Nanobody mutations at a site on HopJ

A proline stands in a loop between helices of the HopJ type III effector protein from Marinobacter, with hydrophobic and acidic residues close by. This surface is the site for the nanobody variants compared here. All structures and binding effects described are computed, and none is measured.

Target sequence: MNVNDALRIHLASLDGGHGDFGDTLALVERHFTYQPTGFHNGPEFNAAGENMGSCKVFGIAQYCSLNEADTLKLFAQHYQQVLDNPADESHANIRQFISTGWSGIRFENAPLRLRETPPEPDTREGTHS

Starting nanobody: DVQLVESGGGLVQAGGSLRLSCAASGFTGIVLGMYWGRQAPGKGREWVSGILGKRGIKAYAKSVKGRFTISRDNAKNTLYLQMNNLKPEDTALYYCARLVSGRGLKRYWGQGTQVTVSS

Predicted complex (target, then binder):
Amino acid sequence: MNVNDALRIHLASLDGGHGDFGDTLALVERHFTYQPTGFHNGPEFNAAGENMGSCKVFGIAQYCSLNEADTLKLFAQHYQQVLDNPADESHANIRQFISTGWSGIRFENAPLRLRETPPEPDTREGTHS
Amino acid sequence: DVQLVESGGGLVQAGGSLRLSCAASGFTGIVLGMYWGRQAPGKGREWVSGILGKRGIKAYAKSVKGRFTISRDNAKNTLYLQMNNLKPEDTALYYCARLVSGRGLKRYWGQGTQVTVSS
């Protein structure tokens, strides 16, 4: 299964109230090798190796050309925490992306490299057993 | 010289309504969120309602959901809180706040406006 189809299925699962951020990270790991890089999110800079979860989400979402709304869904329970707690300072990259969207995202280098051997469909359920 | 100035507080009887305003000036950077908080005598600060980002996503604390409505006017740089069906437990100093990005996250507070709900 290609990464676009896998991502669409994952988004549908999240829309149904299933899955979590761990599943997003597993999807990224299954299809890509992570390459830590610095990145901008609006006026904020994240150094290479900082906020790796956000780097991975923005990386796969950009690779697959997701709109901003679907990109936010990939943060799963962390996005919900932002929605439920507008006064908190946690999850700064999510809060920033809500405001500046894709126009604010710039990677210094490619954060993700597509794996030479894409994962098979049956690995998504069997990886935790 | 950033400034948040609340107004619209006062004395009101239970069941009554008030509309708070928060005028902002002097801000630079990206506003990530605007929100209302309150502090009752002898209690800690409690968030009340907020608006997130350019998308304008609204959120409410359980204690005020259905009674309070947050809104903003970006042209006037003003945040509003419509408070209906007020209860004595809503008595507090109400303040607005902004979360801003630029050189890290910074939170700014107004000085507050007093709301007193008599039974």

Numbering is sequential along each chain, with no antibody scheme applied. Every mutation is made in the nanobody and judged against the reference, the best design so far.

Trial 1. What does serine in place of Arg107, in CDR3, do to the starting design? Result: It ranks lower. The arginine lies against target Glu89, forms a salt bridge with it, and hydrogen-bonds to the backbone of target Ala87. The variant has no reliable pose, but a short, neutral serine cannot supply that charge pairing, which probably explains the drop.

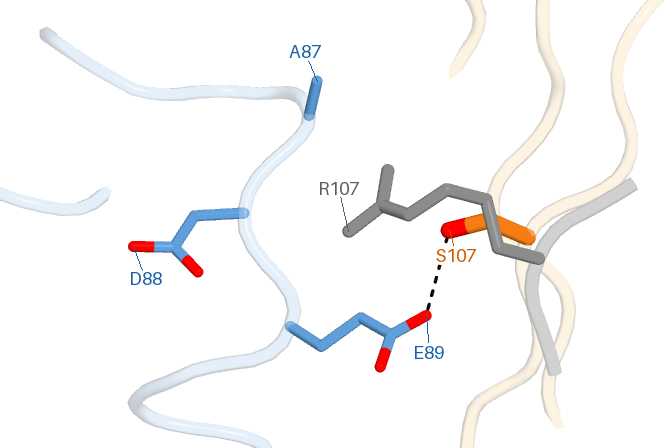
Serine in place of Arg107 near target Ala87, Asp88 and Glu89, with the old side chain gray, the new one orange and target residues blue. Each close-up shows one of several predicted models, with close polar atoms joined by dashes; the text follows the consensus of the predictions, so the two can differ.

Trial 2. How does glycine in place of Arg103, also in CDR3, fare? Result: It comes out ahead in the prediction and becomes the reference. Both residues only graze target Glu44, so the contacts do not explain the gain. Glycine may let the loop bend more comfortably.

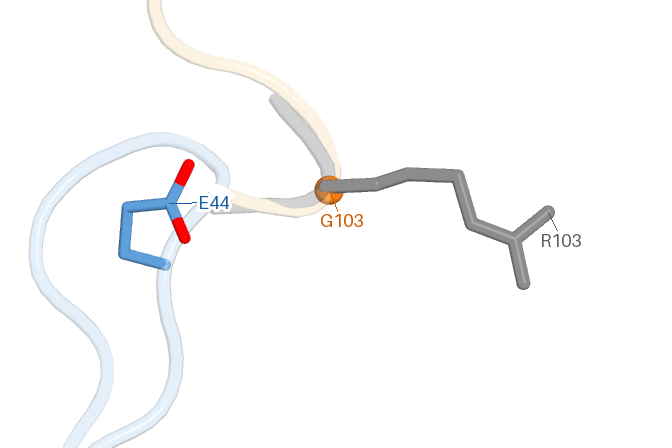
Glycine in place of Arg103, beside target Glu44.

Trial 3. What follows from lysine in place of Gly104, the next residue along? Result: The variant scores far below the reference. The glycine backbone hydrogen-bonds to target Glu44. Although lysine would complement that residue's charge, no dependable pose emerges, suggesting that the loop's shape matters more here than added charge.

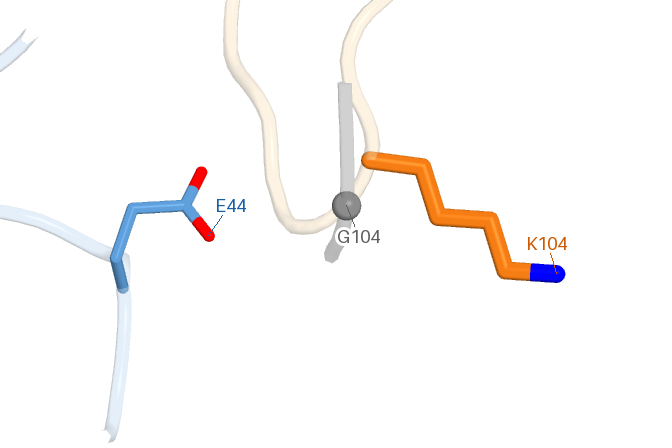
Lysine in place of Gly104, beside target Glu44.

Trial 4. In CDR2, what is the effect of glycine in place of Arg55? Result: This is a much poorer predicted binder. The arginine rests against Ile98 in a target helix, a contact its long hydrocarbon stem can suit. Glycine offers no side chain and may loosen the loop, though the variant's placement is uncertain.

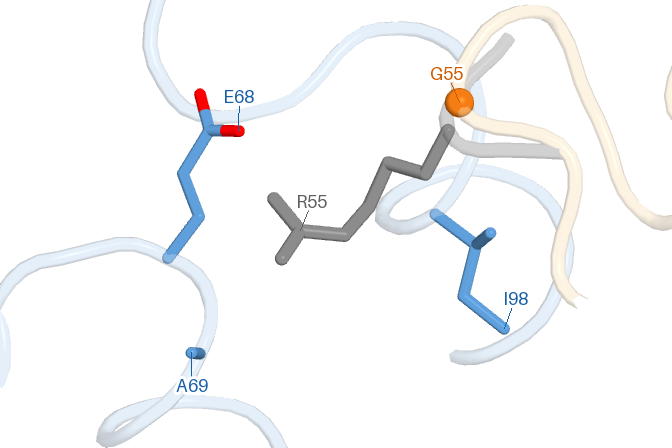
Glycine in place of Arg55, overlaid on the reference pose near target Glu68, Ala69 and Ile98.

Trial 5. Where does aspartate in place of Gly53, in CDR2, rank? Result: It ranks far lower. The glycine lightly brushes target Ile98 and Ser99, and the variant cannot be placed with confidence. There may be too little room for a side chain, especially a charged one beside isoleucine.

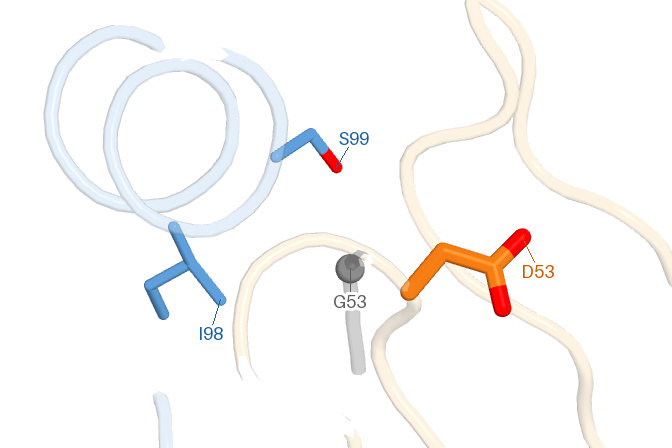
Aspartate in place of Gly53, overlaid on the reference pose near target Ile98 and Ser99.

Trial 6. What happens with isoleucine in place of Tyr35, in CDR1? Result: The nanobody is much less likely to bind, by the model. The tyrosine packs against Ala87 in the target loop. The new pose is unresolved, but a shorter, branched side chain probably cannot cover alanine as the broad ring does.

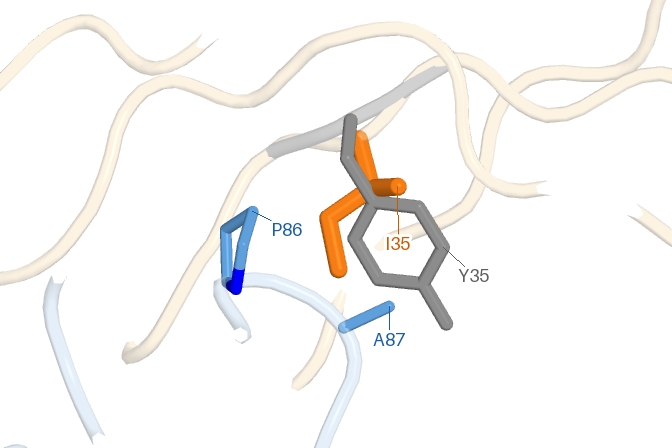
Isoleucine in place of Tyr35, overlaid on the reference pose near target Pro86 and Ala87.

Trial 7. How does isoleucine in place of Leu52, in CDR2, compare? Result: It comes out far behind in the prediction. The leucine nestles against a hydrophobic patch of target Val82, Leu83 and Pro86. Isoleucine has the same size but branches closer to the backbone, and its lack of a convincing pose suggests that shape is critical.

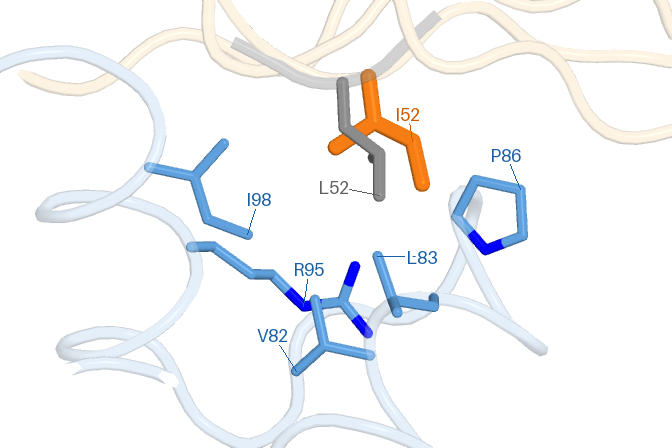
Isoleucine in place of Leu52, with target Val82, Leu83, Pro86, Arg95 and Ile98.

Trial 8. With Gly103 now in the nanobody, what does serine in place of Arg107 do? Result: It scores far below the reference. Serine hydrogen-bonds to target Glu89 through both backbone and side chain, but the salt bridge and the bond to target Ala87 disappear. Elsewhere, nanobody Trp47 gains contact with target Asp84, and nanobody Leu52 with target Ile98. Meanwhile, nanobody Arg55, Ile57 and Ala59 lose their packing against target Ile98, Leu83 and Pro86, respectively. The arginine therefore seems to help seat the whole interface.

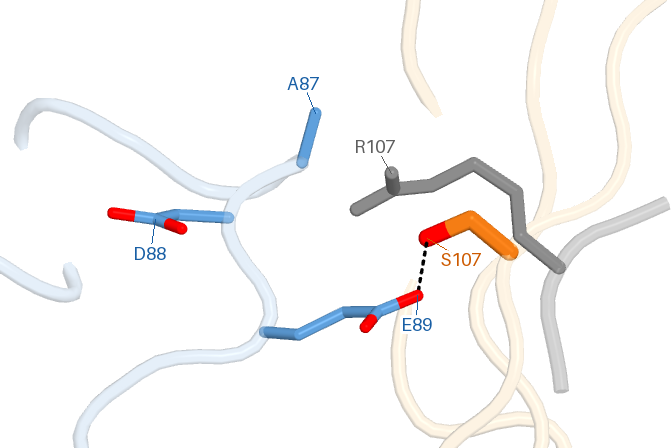
Serine in place of Arg107, with target Ala87, Asp88 and Glu89.

Trial 9. What about phenylalanine in place of Leu52? Result: The design ranks far lower. Leucine's fit against target Val82, Leu83 and Pro86 gives way to an uncertain pose. The ring may be too bulky, and together with isoleucine it suggests that hydrophobicity alone is not enough.

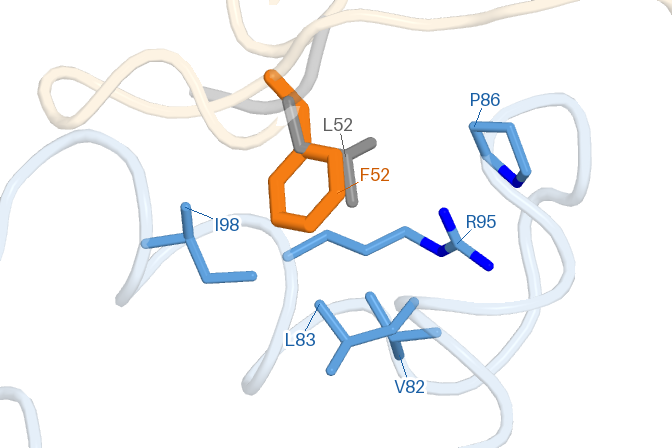
Phenylalanine in place of Leu52, overlaid on the reference pose near target Val82, Leu83 and Pro86.

Trial 10. In CDR3, how does leucine in place of Ser101 fare? Result: It makes a far poorer predicted binder. The serine sits against target Glu44 and hydrogen-bonds to target Gln96. Leucine removes the hydroxyl and adds nonpolar bulk, a likely mismatch for these polar neighbours, though no trustworthy pose confirms it.

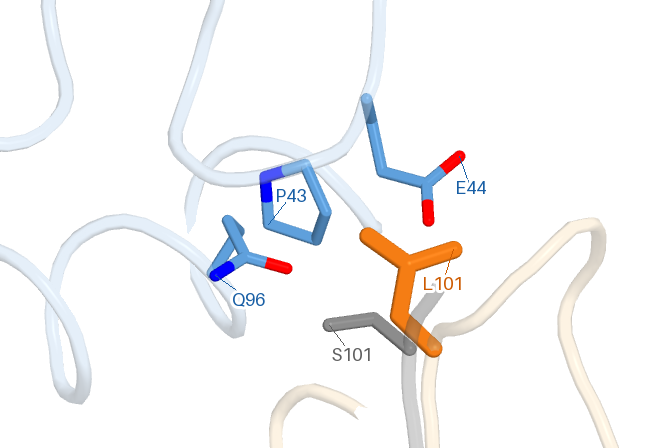
Leucine in place of Ser101, overlaid on the reference pose near target Pro43, Glu44 and Gln96.

Trial 11. What is the effect of leucine in place of Gly53? Result: By the model, binding becomes much less likely. Glycine only skims target Ile98 and Ser99, and the variant finds no settled pose. Since both charged and nonpolar replacements fare badly, limited space or a backbone shape that needs glycine is the probable cause.

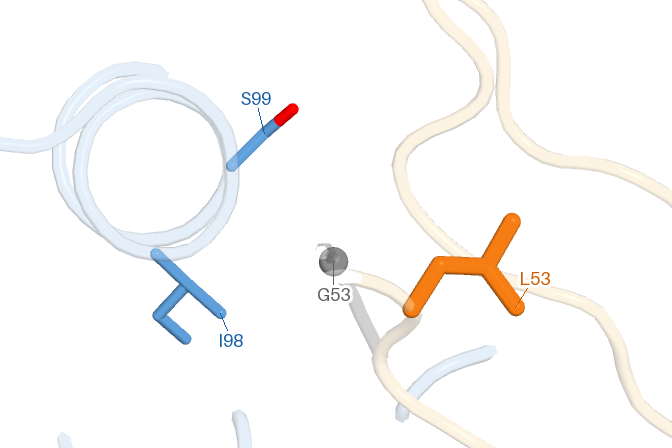
Leucine in place of Gly53, with target Ile98 and Ser99.

Trial 12. How does aspartate in place of Ala59, in CDR2, change the prediction? Result: The variant comes out far behind. Alanine's methyl group meets the ring of target Pro86. The new arrangement is uncertain, but a carboxylate would suit this nonpolar contact poorly and might be repelled by target Asp84.

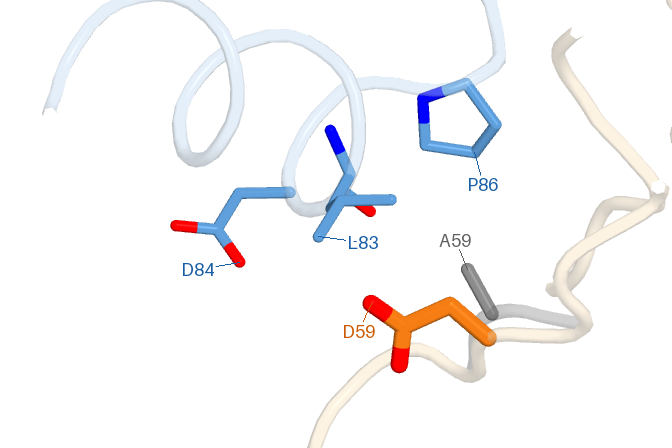
Aspartate in place of Ala59, overlaid on the reference pose near target Leu83, Asp84 and Pro86.

Trial 13. What does glutamine in place of Ser101 do? Result: It scores far below the reference. Glutamine could in principle replace serine's hydrogen bond to target Gln96, yet it yields no reliable pose. As with leucine, the side chain is probably too large for the space beside target Glu44.

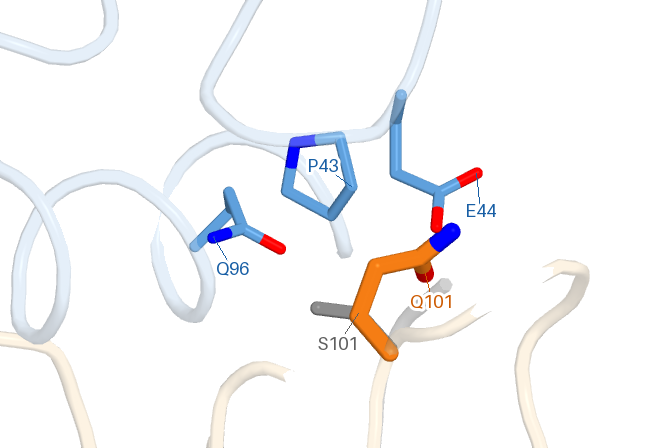
Glutamine in place of Ser101, overlaid on the reference pose near target Pro43, Glu44 and Gln96.

Trial 14. Where does isoleucine in place of Leu105, in CDR3, rank? Result: It ranks higher and joins Gly103 in the reference. Leucine at this stage packs only against target Ala92, whereas isoleucine also reaches target Glu89. Its earlier branch may fit better against the hydrocarbon part of the glutamate.

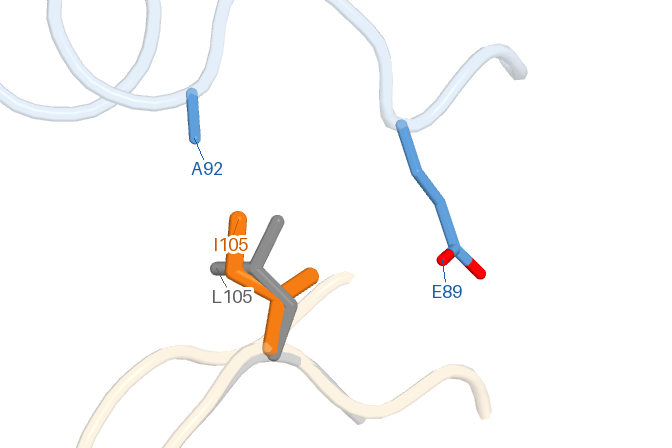
Isoleucine in place of Leu105, with target Glu89 and Ala92.

Trial 15. What happens with alanine in place of Gly33, in CDR1? Result: The variant is a better predicted binder, and the mutation is carried forward. Glycine has no consistent target contact, while alanine just reaches target Pro86. Nanobody Ile105 also loses its contact with target Ala92. These changes hardly explain the gain, which may come from the methyl group stiffening the backbone or filling a small gap.

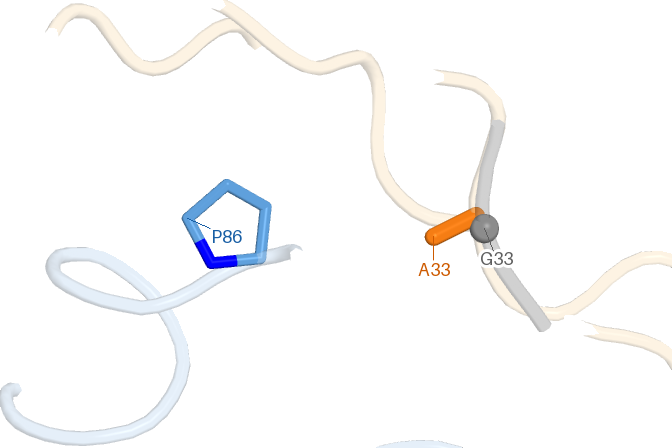
Alanine in place of Gly33, beside target Pro86.

Trial 16. How does phenylalanine in place of Leu32, next door in CDR1, compare? Result: It falls far behind in the prediction. The leucine lies against Gln96 in a target helix. A larger, rigid ring may crowd that surface, although the variant's pose is too uncertain to tell.

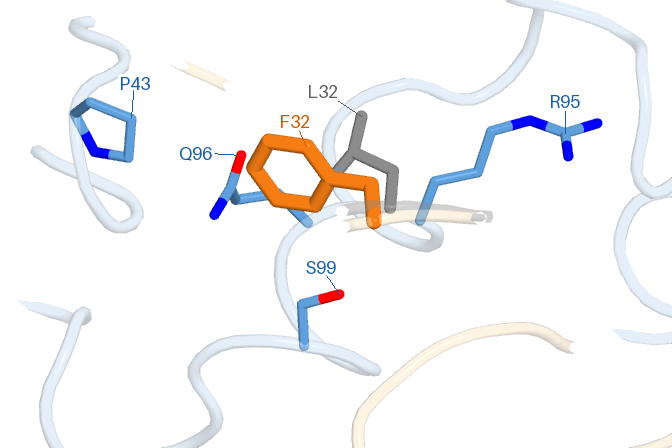
Phenylalanine in place of Leu32, overlaid on the reference pose near target Pro43, Arg95, Gln96 and Ser99.

Trial 17. What follows from leucine in place of Arg107? Result: The design ranks far lower. Leucine's side chain can make neither arginine's salt bridge to target Glu89 nor its hydrogen bond to the backbone of target Ala87, and no clear pose remains. With the serine trials, this points to a need for charge and reach.

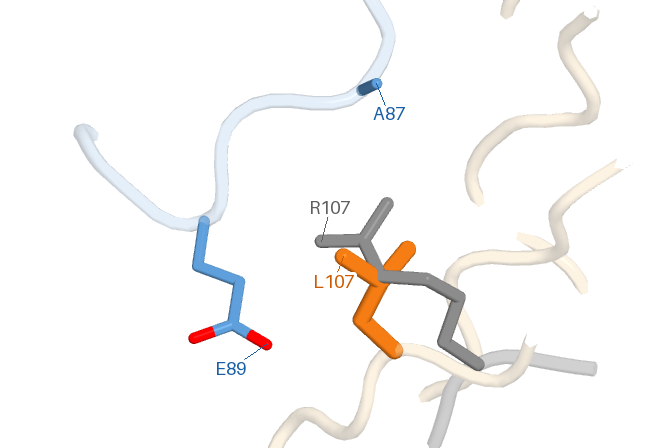
Leucine in place of Arg107, with target Ala87 and Glu89.

The best design overall carries alanine in place of Gly33, glycine in place of Arg103 and isoleucine in place of Leu105. It ranks far higher than the start, and its interface is predicted with confidence.

Final nanobody: DVQLVESGGGLVQAGGSLRLSCAASGFTGIVLAMYWGRQAPGKGREWVSGILGKRGIKAYAKSVKGRFTISRDNAKNTLYLQMNNLKPEDTALYYCARLVSGGGIKRYWGQGTQVTVSS

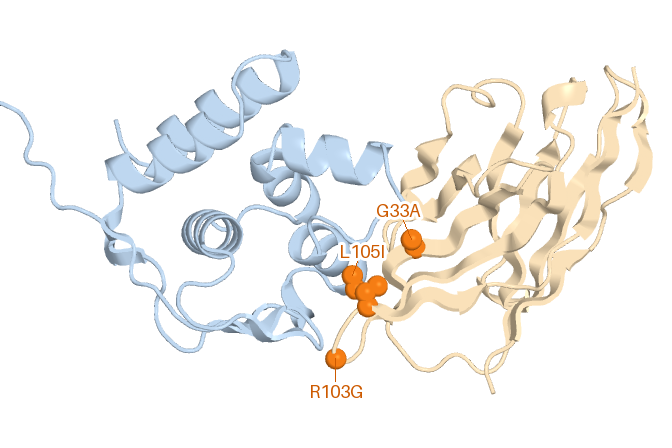
The final complex, with the target pale blue, the nanobody pale orange and the side chains that differ from the start as orange spheres.

Against this target, the predictions favor closely fitted nonpolar surfaces around target Leu83, Pro86 and Ala87. Nanobody Tyr35, framework Trp47, Leu52, Ile57, Ala59 and Leu99 provide them, with a small Ala33 alongside. Along the target helix bearing Gln96 and Ile98, they favor keeping nanobody Leu32, the long Arg55 and a glycine at position 53.

The target's two contacted glutamates appear to want different partners. Target Glu89 pairs with the positive charge of nanobody Arg107 and packs against nanobody Ile105. Target Glu44 takes backbone hydrogen bonds from nanobody Gly102, Gly103 and Gly104, next to the small, polar Ser101. In the nanobody, the predictions argue against adding bulk at 32, 53, 101 or 104, reshaping Leu52, putting an acid at 59, or shortening Tyr35, Arg55 or Arg107.